Engineer: The target is the flagellar protein FlgN from Pseudomonadota: MTQAVQLVTSVIESCEKFTTLLLEENEALKDRRIPEVEEKLKEKRHLAAKVEKLLSTLKISFAQVKADQTATEKLPELTTVVNNYQKAARKNTVLLQAAHTATNDFINLVRSAVESKKPKVQTYGETGSMRQTENTTKLIDKDI

The starting nanobody is: EVQLVESGGGLVQAGGSLRLSCVASGITEEPILQAWYRQPPGNERDWVATIFLGDTSYADSVKGRFTVSRDNAKNTLYLQMNSLEPEDTATYYCWDAQYNIWGQGTLVTVSS

Where does it sit?

Analyst: On a helical face of FlgN, with hydrophobic L55, L58, F62, L75, L78 and V82, polar T79 and N83, and lysines K59, K66 and K87. Numbering is sequential along each chain, not by an antibody scheme. All structures and binding changes here are a model's predictions, not measurements.

Engineer: The first trial makes the nanobody swaps E29->S, L33->N and F52->V. What happens?

Analyst: In CDR1, E29 forms a salt bridge with FlgN's K87, and L33 touches its F62, L75 and T79. In CDR2, F52 meets target L55, L58, K59 and L78. The predicted loss is large, with no reliable pose. Removing a charge pair and hydrophobic surface together may explain it.

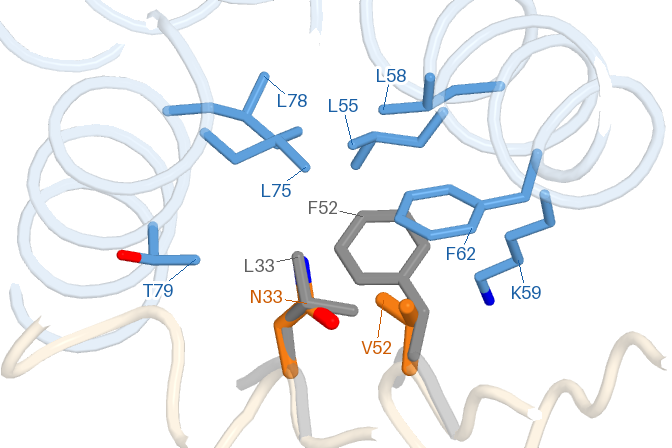
F52->V and L33->N overlaid near target L58, F62 and L75, with old side chains gray, new ones orange and target residues blue. Throughout, dashed lines are the polar contacts of just the one model drawn; only those that persist from model to model count as bonds in the text.

Engineer: What about E29->G, F52->W and W95->R?

Analyst: Besides the K87 and L58 contacts, this changes CDR3, where W95 rests against target L75. It scores far below the start, and its placement is uncertain. Arginine plausibly makes a poor partner for leucine.

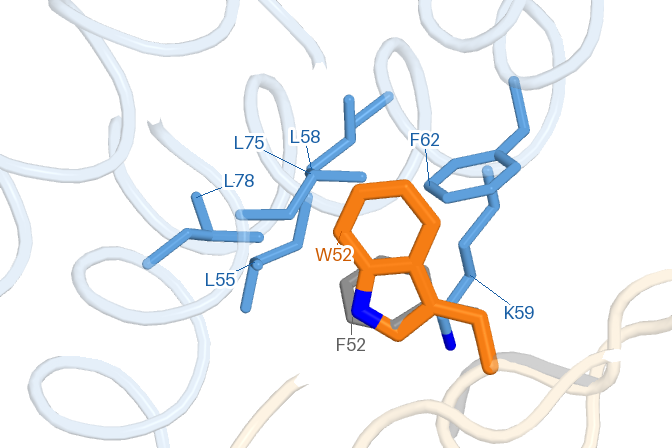
F52->W overlaid near target L58, K59 and F62.

Engineer: And L33->V, F52->N and S57->V?

Analyst: L33 and F52 cover the hydrophobic patch, while CDR2's S57 grazes target F62. Predicted affinity is much lower, without a dependable pose. Valine and asparagine may leave that patch poorly covered.

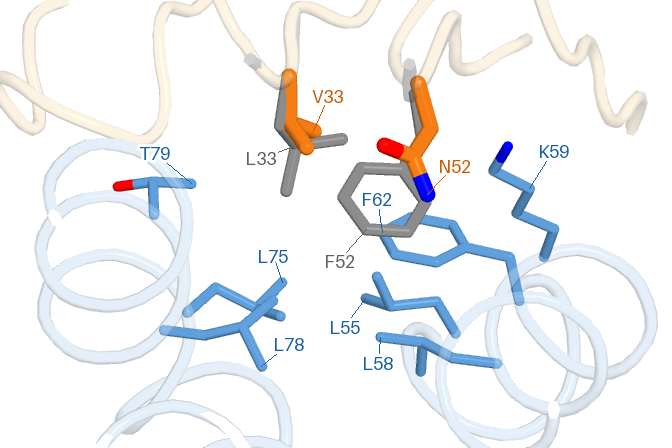
F52->N and L33->V overlaid near target L58, F62 and L75.

Engineer: Next come L33->Y, D55->E and N100->W.

Analyst: L33 lies against target F62 and L75, CDR2's D55 pairs with target K59, and CDR3's N100 touches target P76. The set is predicted to be damaging. The pose is unresolved, but all three side chains grow, so crowding is possible.

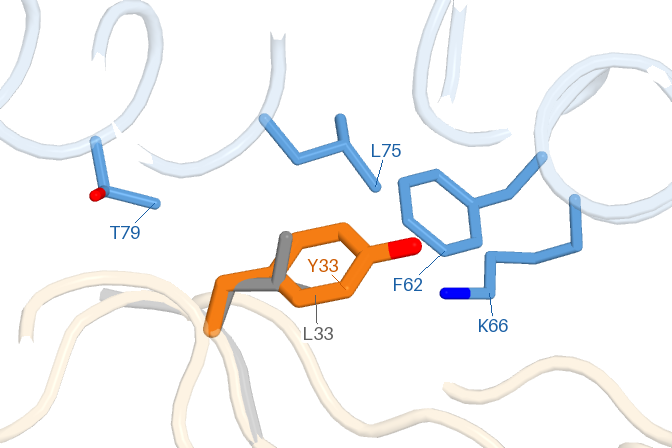
L33->Y overlaid near target F62, L75 and T79.

Engineer: How do L53->I, S57->T and N100->D fare?

Analyst: CDR2's L53 meets target K59 and V82, S57 skims F62, and N100 adjoins P76. They score below the start. With no trustworthy pose, contacts cannot explain why such modest swaps cost anything.

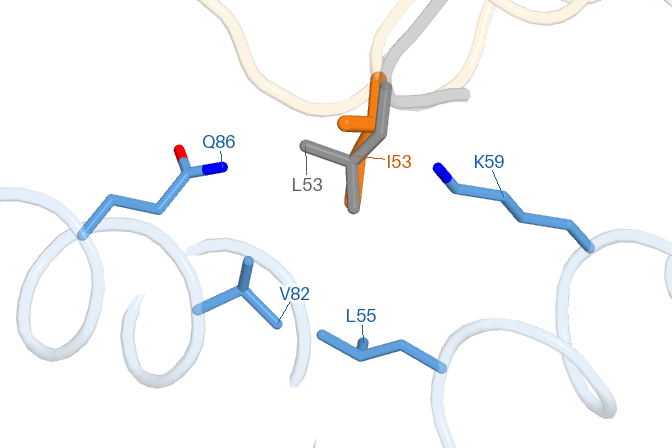
L53->I near target K59 and V82.

Engineer: Then T50->I, F52->M and N100->E?

Analyst: CDR2's T50 touches target F62, alongside F52 on L58; N100 is again the P76 contact. This is predicted to diminish binding, and no pose is convincing. Isoleucine may be too bulky beside F62.

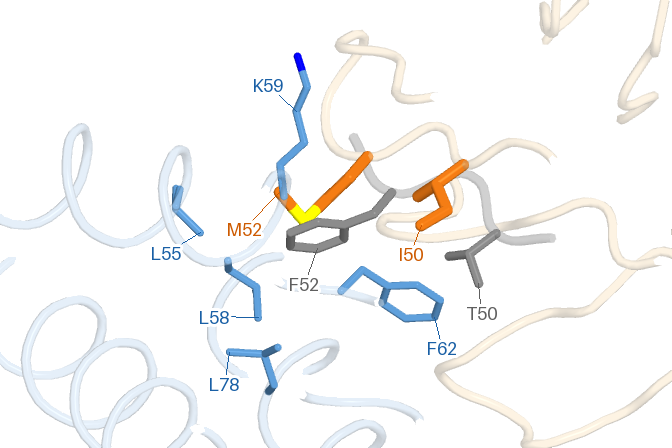
F52->M and T50->I near target L58 and F62.

Engineer: Consider E29->F, Q98->F and N100->S.

Analyst: E29 and N100 contact target K87 and P76, and CDR3's Q98 brushes target T79 and N83. A large predicted loss follows, with the arrangement left uncertain. Two phenylalanines may be ill suited to this polar edge.

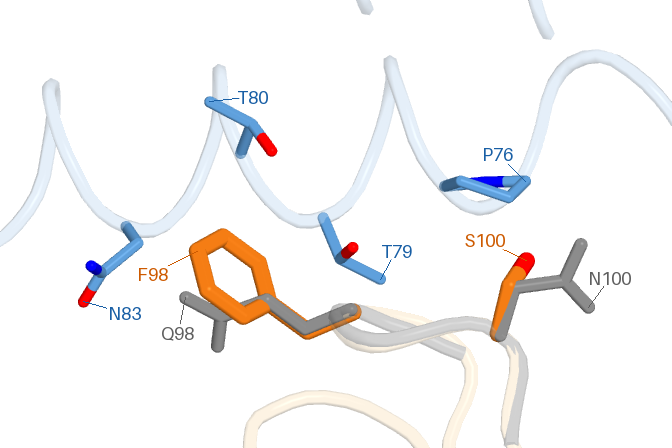
Q98->F and N100->S overlaid near target P76, T79 and N83.

Engineer: What of L53->V, D55->Y and W95->Y?

Analyst: L53 and D55 both engage target K59, and W95 covers target L75. The variant scores far below the start and has no settled pose. Smaller side chains at 53 and 95 could leave gaps, while tyrosine could crowd K59.

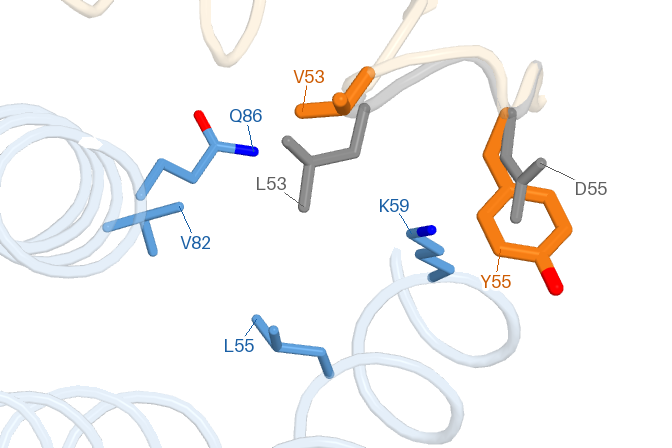
D55->Y and L53->V overlaid near target K59 and V82.

Engineer: And I32->M, F52->E and N100->Q?

Analyst: CDR1's I32 sits against target T79, V82 and N83, while F52 and N100 touch L58 and P76. These are predicted to be very damaging. Placement is unreliable, though burying glutamate among leucines would probably be costly.

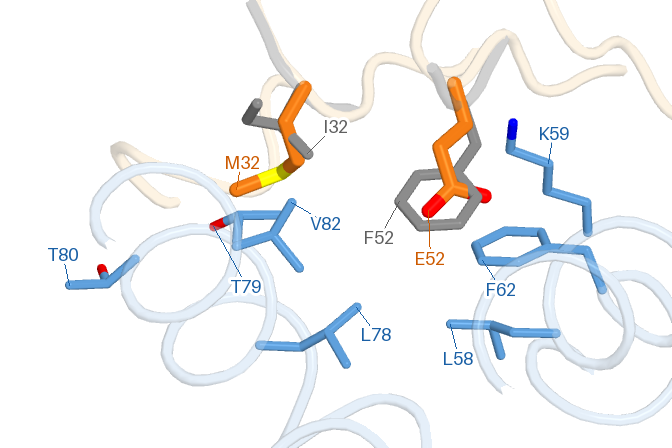
F52->E and I32->M overlaid near target L58, L78 and V82.

Engineer: Now I32->V, T50->A and S57->H.

Analyst: I32 meets target T79, V82 and N83; T50 touches target F62, and S57 only just reaches it. The predicted gain is large, and this becomes the incumbent. V32 and A50 keep their partners, while H57 now presses against F62.

Elsewhere, the nanobody's F52 also reaches F62, E29 lies closer along K87, and L53 gains a backbone hydrogen bond to K59 but leaves V82. Framework Y37 and W47 lose packing with target K66 and A63, respectively. Trimming two side chains may let the surfaces settle around F62, though no swap is tested alone.

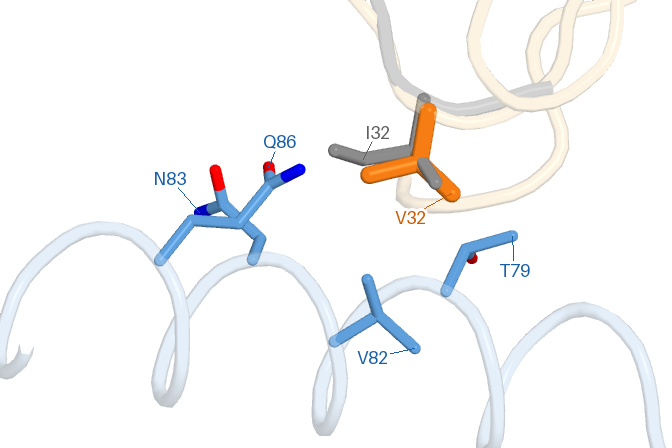
I32->V near target T79, V82 and N83.

Engineer: From there, what do V32->T, L53->E and A97->T do?

Analyst: V32 touches target T79, V82 and N83, L53 holds target K59, and CDR3's A97 abuts T79. Predicted affinity is far lower than the incumbent's, with no clear pose. All three add polarity where nonpolar side chains seem to fit.

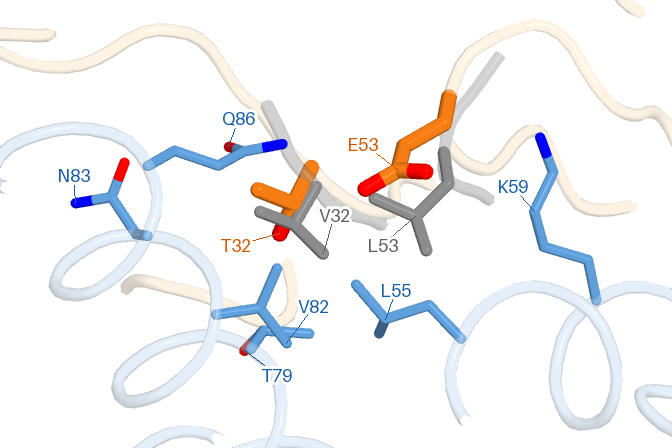
V32->T and L53->E overlaid near target K59 and V82.

Engineer: How about Q34->I, F52->L and D55->N?

Analyst: CDR1's Q34 has no consistent target partner. F52 touches target L58, K59, F62 and L78, and D55 forms the K59 salt bridge. The combination is predicted to boost binding and becomes the incumbent.

I34 still makes no lasting contact. L52 keeps all those partners except L78, and N55 touches K59 without the charge pair. The nanobody's E29 gains a hydrogen bond to N83, W47 regains A63, and L53 reaches target L55 while losing its backbone hydrogen bond. Leucine may simply fit better, but the contacts don't assign the credit. They do suggest the K59 salt bridge is dispensable.

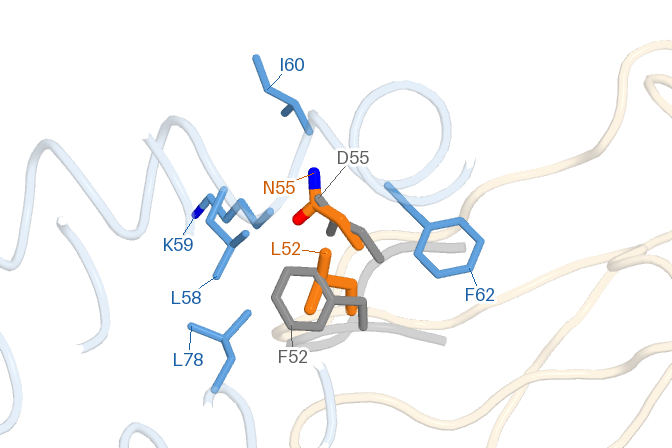
F52->L and D55->N near target L58, K59 and F62.

Engineer: Next, L33->F, A97->G and Q98->N?

Analyst: L33 meets target F62, L75 and T79, and A97 touches T79. Q98 now lies along target T79, T80 and N83, with a backbone hydrogen bond to T79. The trial scores far below the incumbent.

F33 keeps the same partners, but G97 only grazes P76 and T79, and N98 loses T80 and the hydrogen bond. The nanobody's W47, L52 and H57 also lose target A63, K59 and I60, respectively. Shorter CDR3 side chains probably loosen the fit, and the larger F33 may push the surfaces apart.

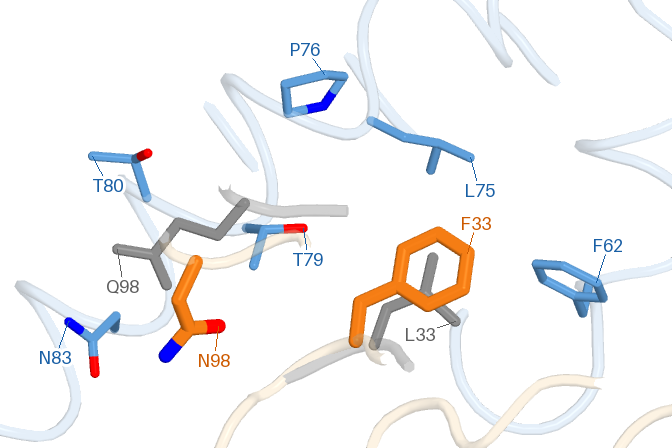
Q98->N and L33->F near target F62, T79 and T80.

Engineer: And V32->N, L33->M and A50->L?

Analyst: V32 rests on target V82, while L33 and A50 both touch target F62. The result is a large predicted loss and an indeterminate pose. Asparagine may suit V82 poorly, and leucine may crowd F62.

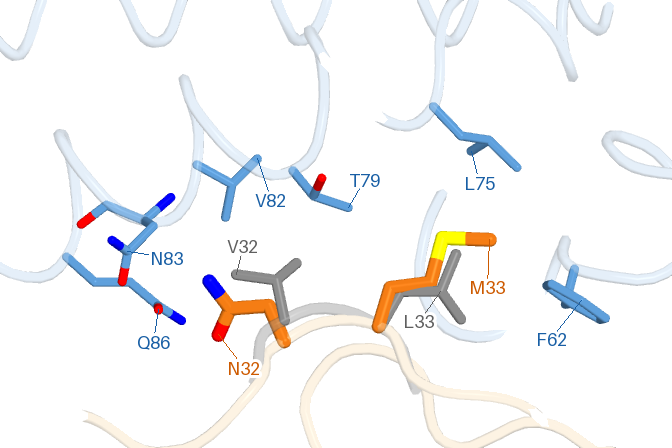
L33->M and V32->N overlaid near target F62, L75 and V82.

Engineer: What about E29->K, A50->L and A97->V?

Analyst: E29 bonds with target N83 and K87; the alanines sit against target F62 and T79. This is predicted to diminish binding sharply, and no pose is dependable. Lysine could repel K87, and both alanine sites may lack spare room.

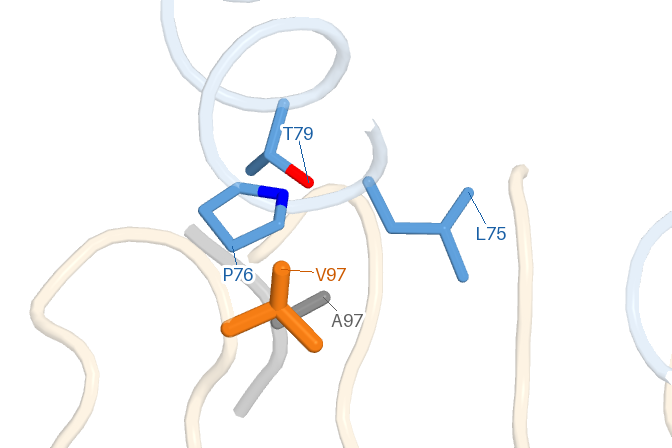
A97->V near target P76 and T79.

Engineer: Then V32->T, A50->I and Q98->N?

Analyst: V32 and Q98 share target T79 and N83, and A50 meets target F62. Predicted affinity is much lower, with the placement again doubtful. Each swap has appeared in another losing combination, or its equivalent from T50 has, so the blame cannot be divided.

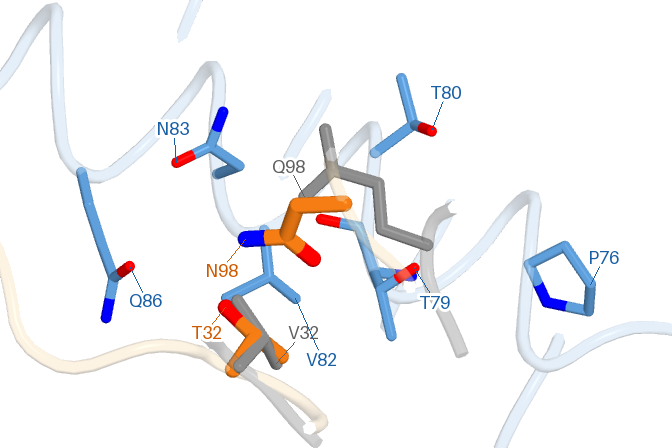
Q98->N and V32->T near target T79, V82 and N83.

Engineer: Which design comes out best?

Analyst: The one carrying I32->V, Q34->I, T50->A, F52->L, D55->N and S57->H. It scores far above the start, and its predicted interface is confident: EVQLVESGGGLVQAGGSLRLSCVASGITEEPVLIAWYRQPPGNERDWVAAILLGNTHYADSVKGRFTVSRDNAKNTLYLQMNSLEPEDTATYYCWDAQYNIWGQGTLVTVSS

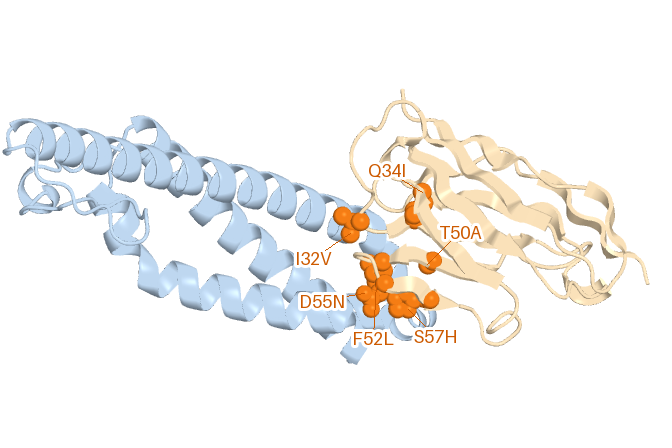
The final complex, with FlgN pale blue, the nanobody pale orange and side chains differing from the start as orange spheres.

Engineer: So what does this target want?

Analyst: The predictions favor a closely fitted cover around FlgN's F62, supplied by the nanobody's L33, W47, small A50, L52 and H57. H57 also hydrogen-bonds to the backbone of target K59. Leucines at 52 and 53 suit target L58 and K59, with neutral N55 alongside. Along target L75 to N83, they favor aromatic W95, compact nonpolar V32 and A97, and polar Q98 and N100. At the edges, acidic E29 pairs with target K87, and Y37 hydrogen-bonds to target K66.

They disfavor bulk at 50 and 97, polar replacements at 32 and 52, shortening Q98, and replacing L33 or E29. Since every trial combines swaps, these are inferred preferences rather than isolated effects.